Designing a nanobody against a lumazine-binding protein from Erysipelotrichaceae

Target sequence: MKQFDAKIITELVDTYMQAVYNGDIETLQTIFYGDAAMYGYLNGYGVMATPQVFYDDINSKPTMKENGDDCQYVITHLQVEGNIASVCMQVEGFYGEATVIDMFHLMKIEGVWKITCKTFSQR

Starting nanobody sequence: QVQLVESGGGLVQAGGSLRLSCAASGLTSNIIQVGWFRQAPGKEREFVAAILRGDRTLYADSVKGRFTISRDNSKNTQYLQMNSLKPEDTAVYYCAALQLTDEDVDTAEFYWGQGTQVTVSS

Predicted structure:
Amino acid sequence: MKQFDAKIITELVDTYMQAVYNGDIETLQTIFYGDAAMYGYLNGYGVMATPQVFYDDINSKPTMKENGDDCQYVITHLQVEGNIASVCMQVEGFYGEATVIDMFHLMKIEGVWKITCKTFSQR
Amino acid sequence: QVQLVESGGGLVQAGGSLRLSCAASGLTSNIIQVGWFRQAPGKEREFVAAILRGDRTLYADSVKGRFTISRDNSKNTQYLQMNSLKPEDTAVYYCAALQLTDEDVDTAEFYWGQGTQVTVSS
Repeated sequence: MKQFDAKIITELVDTYMQAVYNGDIETLQTIFYGDAAMYGYLNGYGVMATPQVFYDDINSKPTMKENGDDCQYVITHLQVEGNIASVCMQVEGFYGEATVIDMFHLMKIEGVWKITCKTFSQR
Repeated sequence: QVQLVESGGGLVQAGGSLRLSCAASGLTSNIIQVGWFRQAPGKEREFVAAILRGDRTLYADSVKGRFTISRDNSKNTQYLQMNSLKPEDTAVYYCAALQLTDEDVDTAEFYWGQGTQVTVSS
């Protein structure tokens, strides 16, 4: 069976954004590796975290869907090399007004693509 | 073979307008996004505007309300209308496209034009 990894990864990124928008933690848990690194800057403050910390943050406030936020993204980099990949994207209107830069590293693990690292900047 | 060719750049006074064009050839039906980026001297290339799936548009916060992206599919051309230009809009503007390849959907590629200079004098 032919693998369509670039298509799968673009769909995974869209799934990530929809899940964050909807506050859908169960879906996020299917696309993040359990021990993924989530390192970045929130308004200049450094954060070294795990996916669980990200899920707790999402659950701590109304979802973007509940707020009616107009949040969208554009891919700024995408590369697939066998069983590894990277994607960069720029998110606008995050929780209404923030801009987020996300840099993802992904691995295909037992035939399934997972996010293993997210490095981010939220402003 | 994909080619993107920008035109319409130039020198304009602050508050003025320019319309950039990007003529495309060789793009397929598997386009993920088309858009514009810009790079000012000494700065990194930054996102300006894009047309996404479903003809949705996205703008960087710095240009929202002043710039409008559109396209004419019959001519394989996209446009960036730039109004209320400011000196900080001075940059080389690049047309870009991201697509999946037709015969091999297991890769995605960015294509870039050579750029067109926009200079906004105060």

The site spanned the target's N-terminal loop and helix, the strand from Gln72 to Leu78, and nearby Gln90 and Glu92. The nanobody's CDR3 reached both the N-terminal segment and the strand, while CDR2 and framework residues Phe37 and Phe47 lay against the sheet. In CDR1, Ile32 touched target Thr10, and Gln33 hydrogen bonded to the backbone of target Ile75. Numbering is sequential along each chain and follows no antibody scheme. All structures and binding effects here were computed, and however plausible, none was measured.

In the first round, D106R in the binder's CDR3 was predicted to disfavor binding. Asp106 had rested against target Phe4, whereas arginine only grazed target Gln3, Asp5, Ala6 and Val80. The long, positive side chain apparently found no settled place beside the target's N-terminus. The starting design remained the running best.

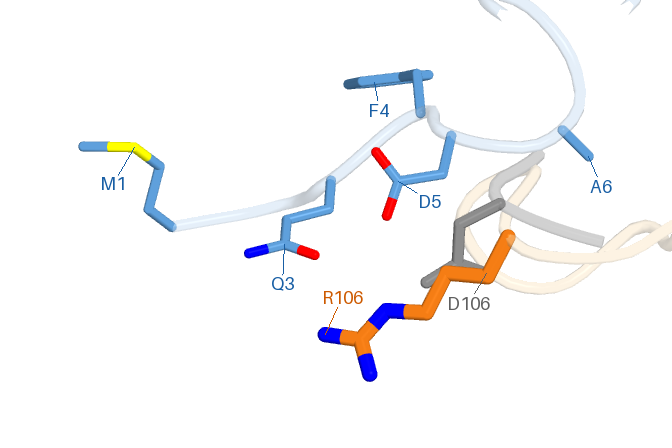
D106R is shown with target Gln3, Phe4, Asp5 and Ala6, with the old side chain gray, the new one orange and target residues blue. Each close-up shows one of several predicted models, with close polar atoms joined by dashes; the text goes by what most predictions agree on, which may be fewer bonds.

Carrying L100F in CDR3, the binder showed improved predicted binding and became the running best. Leucine had packed against Ala6 and Lys7 on the target helix, and the larger ring also reached Thr10. Elsewhere, binder Asp104 formed a salt bridge with target Lys2, and the backbones of binder Thr57 and Val105 hydrogen bonded to target Gln72 and Ala6, respectively. Binder Ala108 loosened from target Leu78. The gain may have come from these shifts as much as from the ring.

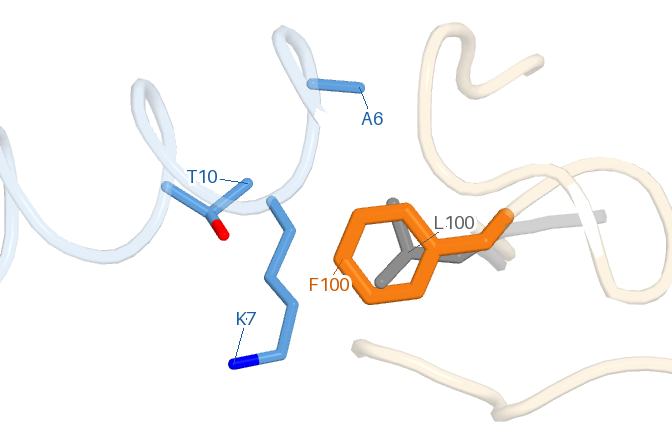
L100F is shown with target Ala6, Lys7 and Thr10.

D106W likely disfavored complex formation, by a large margin, and was dropped. In the running best, Asp106 hydrogen bonded to the target backbone from Gln3 to Ala6, despite the like charge of nearby Asp5. Tryptophan traded those bonds for packing against target Phe4 and Lys7, and binder Phe100 and Val105 lost their packing on target Thr10 and Phe4. Together with the arginine result, this suggested little room for bulk at 106.

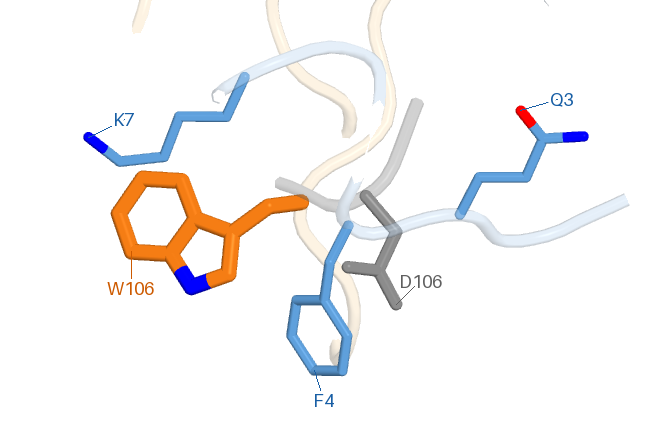
D106W is shown with target Gln3, Phe4 and Lys7, with the old binder laid onto the new pose.

Modelling suggested that L98Y and F110M together greatly hindered recognition of the target, and neither was kept. In CDR3, Leu98 had leaned on target Ile75, and Phe110 had covered target Ile75, Thr76 and His77. The edited binder could not be placed reliably, so its contacts were unknown. Enlarging one residue and removing the other's ring may have spoiled a close hydrophobic fit, but the two effects could not be separated.

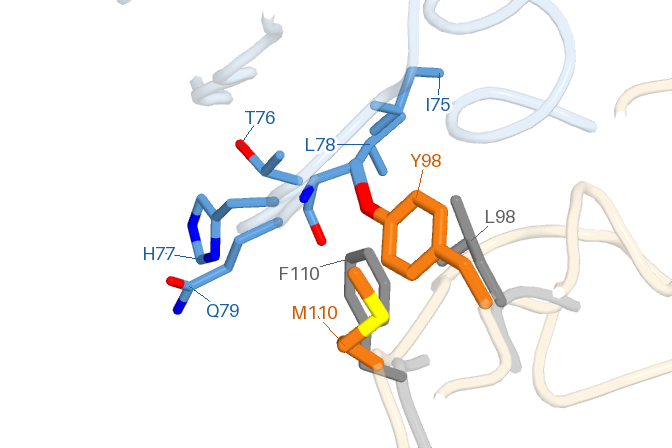
L98Y and F110M are shown with target Ile75, Thr76, His77 and Leu78.

Relative to the running best, A108F sharply weakened the predicted association and was discarded. This CDR3 alanine had only brushed target Ala6 and Leu78, and with phenylalanine no trustworthy arrangement of the complex emerged. The space between helix and strand was perhaps too narrow for a ring, or the loop needed a small residue to hold its shape.

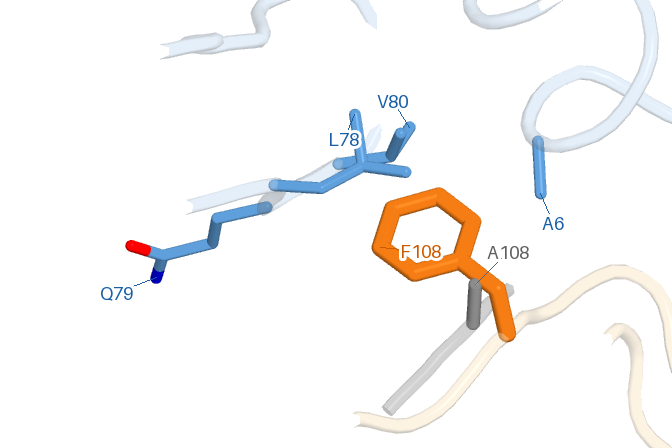
A108F is shown with target Ala6, Leu78, Gln79 and Val80.

V105G in CDR3 was computed to favor binding and joined L100F in the running best. Glycine gave up valine's packing against target Phe4 and Lys7 but kept the backbone hydrogen bonds to target Ala6 and Lys7. Binder Asp104 now lay against Phe4, and binder Asp106 drew away from target Asp5, losing both a hydrogen bond and a close approach of negative charges. Removing the branched side chain may have let the loop settle with less strain.

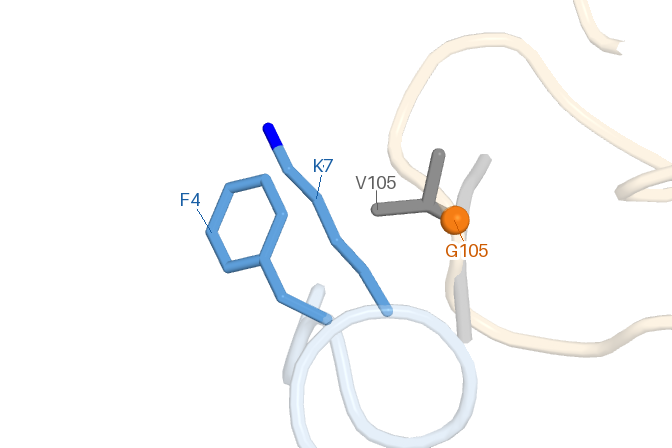
V105G is shown with target Phe4 and Lys7.

With L52I and L58V in CDR2, the binder improved in predicted binding, and both edits were carried forward. Ile52 added target Tyr73 to leucine's contact with Val74. The shorter Val58 withdrew from those two residues while staying on target Gln72 and Glu92. Around them, binder Ala50 met Val74, and binder Arg53 and Arg56 formed salt bridges with Asp14 on the target helix. Arg56 lost its hydrogen bond to Gln72, and binder Phe100 left Thr10. The repacking plausibly brought the arginines within reach of the acid, though neither edit could be credited alone.

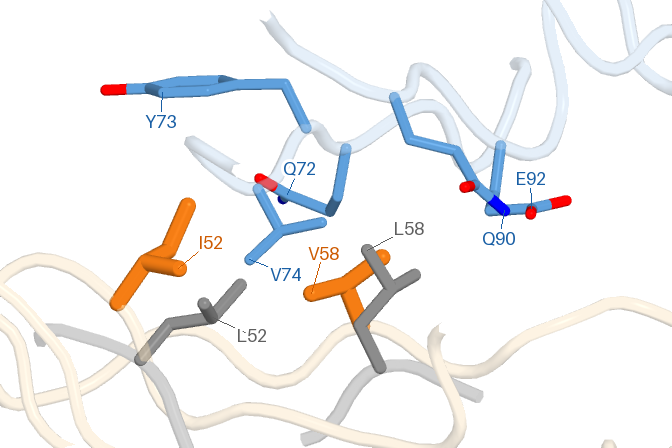
L52I and L58V are shown with target Gln72, Tyr73, Val74 and Glu92.

G105S with D106S likely left complex formation unaffected, and the pair was not adopted. Ser105 kept the backbone bonds and restored packing on target Phe4 and Lys7. Ser106 kept its backbone bond to target Ala6 but lost aspartate's contact with Lys2 and its bonds to Gln3 and Phe4. Binder Asp104 shifted to pack on Gln3 and pair with the Phe4 backbone, which may have compensated. Aspartate at 106 was therefore replaceable, at least in this combination.

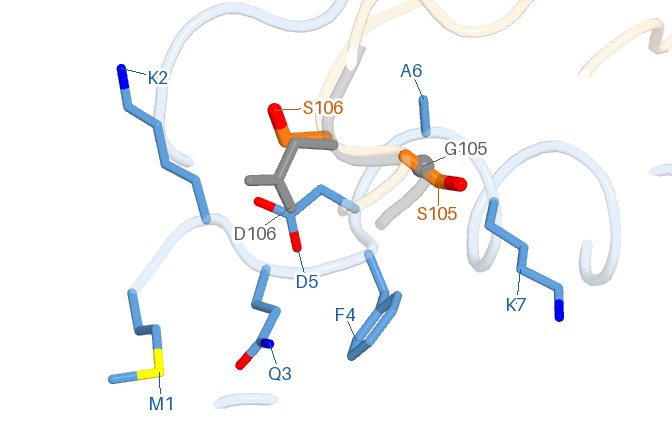
G105S and D106S are shown with the target segment from Lys2 to Lys7.

The model suggested that A50G in CDR2 made no real difference to recognition, so alanine stayed. Its methyl group had touched target Val74, and glycine held no lasting contact. The loss probably mattered little because binder Phe47 and Ile52 also covered that valine.

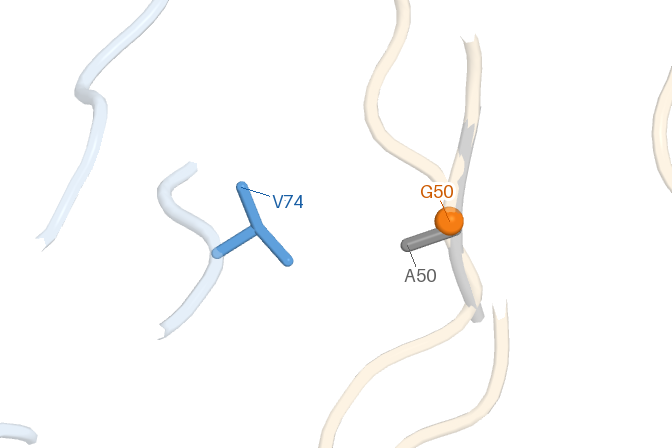
A50G is shown with target Val74.

Against the running best, the reversal F100L did not appreciably alter the predicted association, and phenylalanine was retained. Both side chains packed on target Ala6 and Lys7. With leucine, binder Asp104 regained its salt bridge to target Lys2, and binder Gly105 added a backbone bond to target Asp5. The ring's earlier advantage seemed to depend on its surroundings, since it no longer reached Thr10 in the running best.

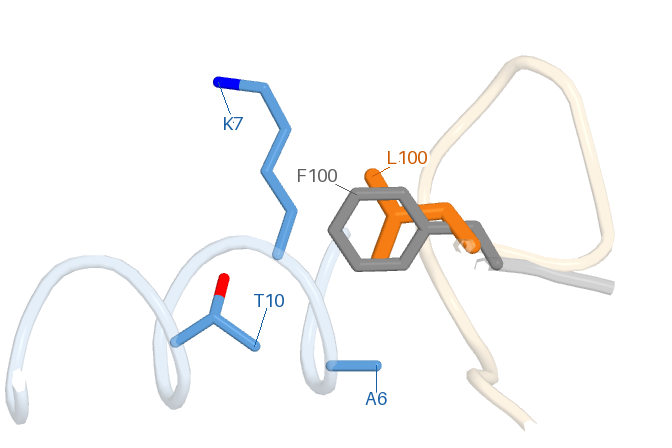
F100L is shown with target Ala6, Lys7 and Thr10.

D104N in CDR3 had a neutral influence on modelled binding and was not kept. Asparagine lay against target Phe4 just as aspartate had, suggesting that the contact did not need a negative charge.

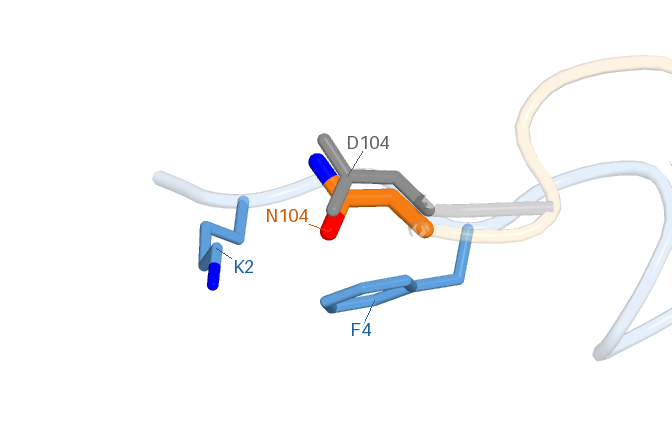
D104N is shown with target Lys2 and Phe4.

Bearing D104Y, the binder was essentially unchanged in predicted binding, and Asp104 again stayed. Tyrosine kept the contact with target Phe4 and extended to Lys2, while binder Gly105 gained a backbone bond to target Asp5. The added contacts brought no clear benefit, perhaps because they lay at the exposed rim of the site.

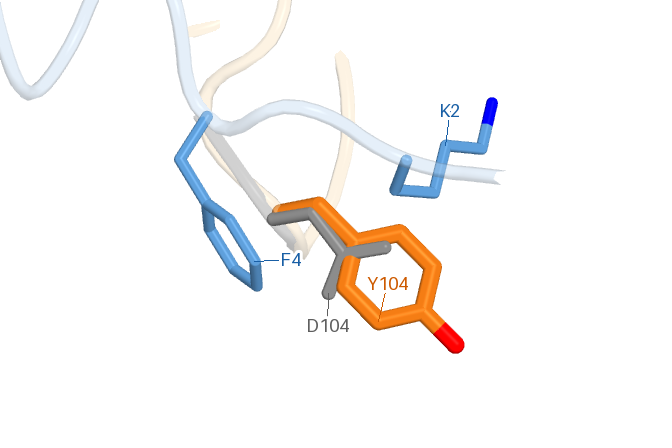
D104Y is shown with target Lys2 and Phe4.

R53K with D104G was expected to leave complex formation much as it was, and the running best stood. Lysine preserved arginine's packing and salt bridge with target Asp14, while Gly104 made only glancing contact with target Phe4 and Lys7. Binder Phe100 regained target Thr10, and binder Ile52 lost target Tyr73. Either positive residue appeared to serve at 53, and 104 again looked permissive.

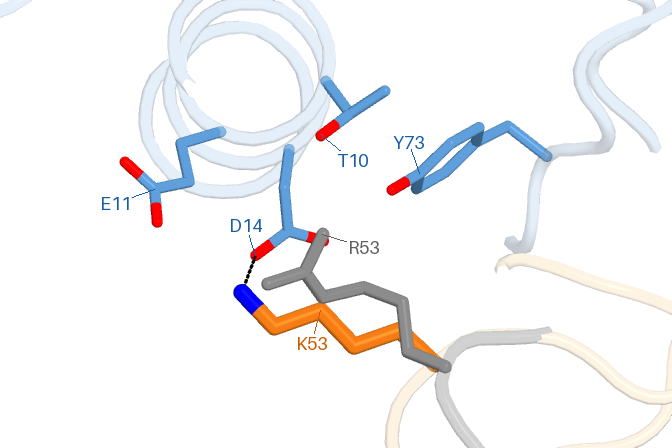
R53K is shown with target Thr10, Glu11, Asp14 and Tyr73.

The calculations suggested that F100E hindered recognition, and it was set aside. Phenylalanine had packed on target Ala6 and Lys7, but glutamate scarcely reached Lys7 and formed no salt bridge with it. Binder Arg53 also left target Asp14 to hydrogen bond with Thr10, and a new backbone bond from binder Gly105 to target Asp5 did not offset the losses. This patch of helix seemed to prefer nonpolar cover, which both leucine and phenylalanine supplied.

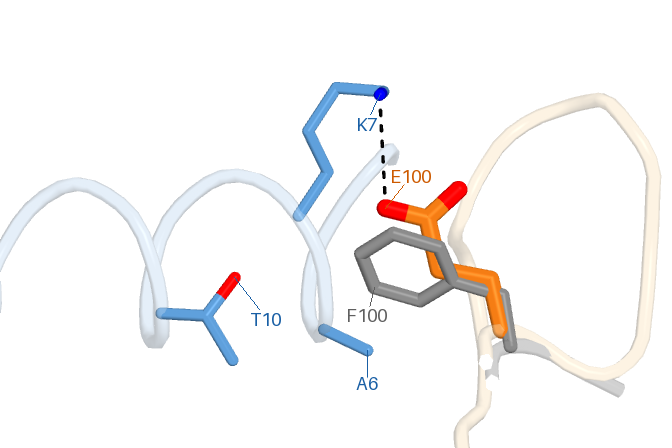
F100E is shown with target Ala6, Lys7 and Thr10.

Compared with the running best, V58H in CDR2 greatly weakened the predicted association and was rejected. Histidine kept valine's contacts with target Gln72 and Glu92 and added Tyr73, but binder Phe47, Ala50 and Arg56 lost their packing on target Gln90, Val74 and Gln72, respectively. Binder Asp61 also came near the like charge of target Glu92. New contacts from binder Gln33 to Val74 and Asp104 to Lys2 did not compensate. The rigid, polar ring probably disturbed a fit that both aliphatic residues had allowed.

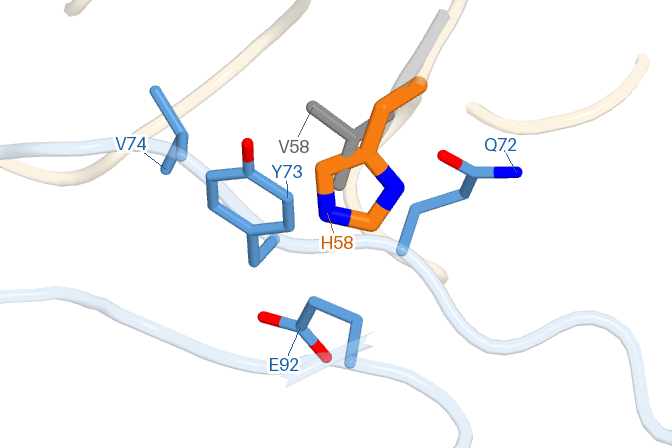
V58H is shown with target Gln72, Tyr73, Val74 and Glu92.

The best design overall carried L52I, L58V, L100F and V105G. Its predicted binding was far better than that of the start, and its interface was modelled with confidence.

Final nanobody sequence: QVQLVESGGGLVQAGGSLRLSCAASGLTSNIIQVGWFRQAPGKEREFVAAIIRGDRTVYADSVKGRFTISRDNSKNTQYLQMNSLKPEDTAVYYCAALQFTDEDGDTAEFYWGQGTQVTVSS

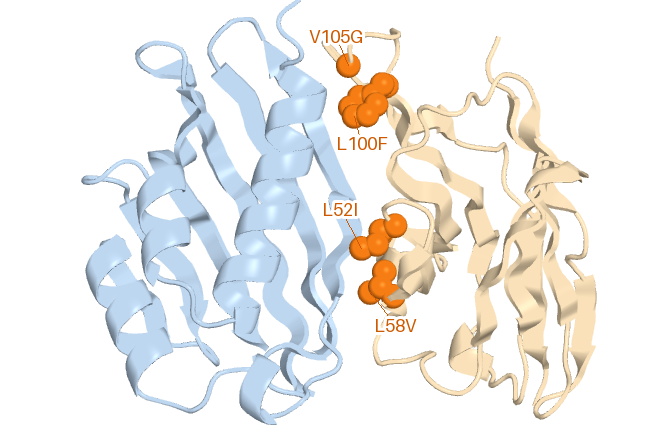
The whole final complex is shown with the target pale blue, the binder pale orange and side chains that differ from the start as orange spheres.

For this target, the predictions favored close, mostly hydrophobic cover of the strand from Gln72 to His77. Binder Leu98 and Phe110 supplied it around Ile75, supported by Gln33, Phe37 and Phe47, and compact aliphatic residues, Ile52 with Val58, suited the Gln72 end. On the helix, they favored phenylalanine or leucine at binder position 100, against Ala6 and Lys7. The best design also placed positive residues at 53 and 56 beside target Asp14, and paired binder Lys64 with target Asp70, although the value of those charges was not isolated.

At the target's N-terminus, the predictions favored backbone hydrogen bonding from small residues at binder positions 105 and 106, either glycine with aspartate or a pair of serines. Position 104 accepted varied side chains, and 50 accepted alanine or glycine. The changes to avoid were bulk at 106 or 108, glutamate at 100, histidine at 58, and tyrosine at 98 combined with methionine at 110.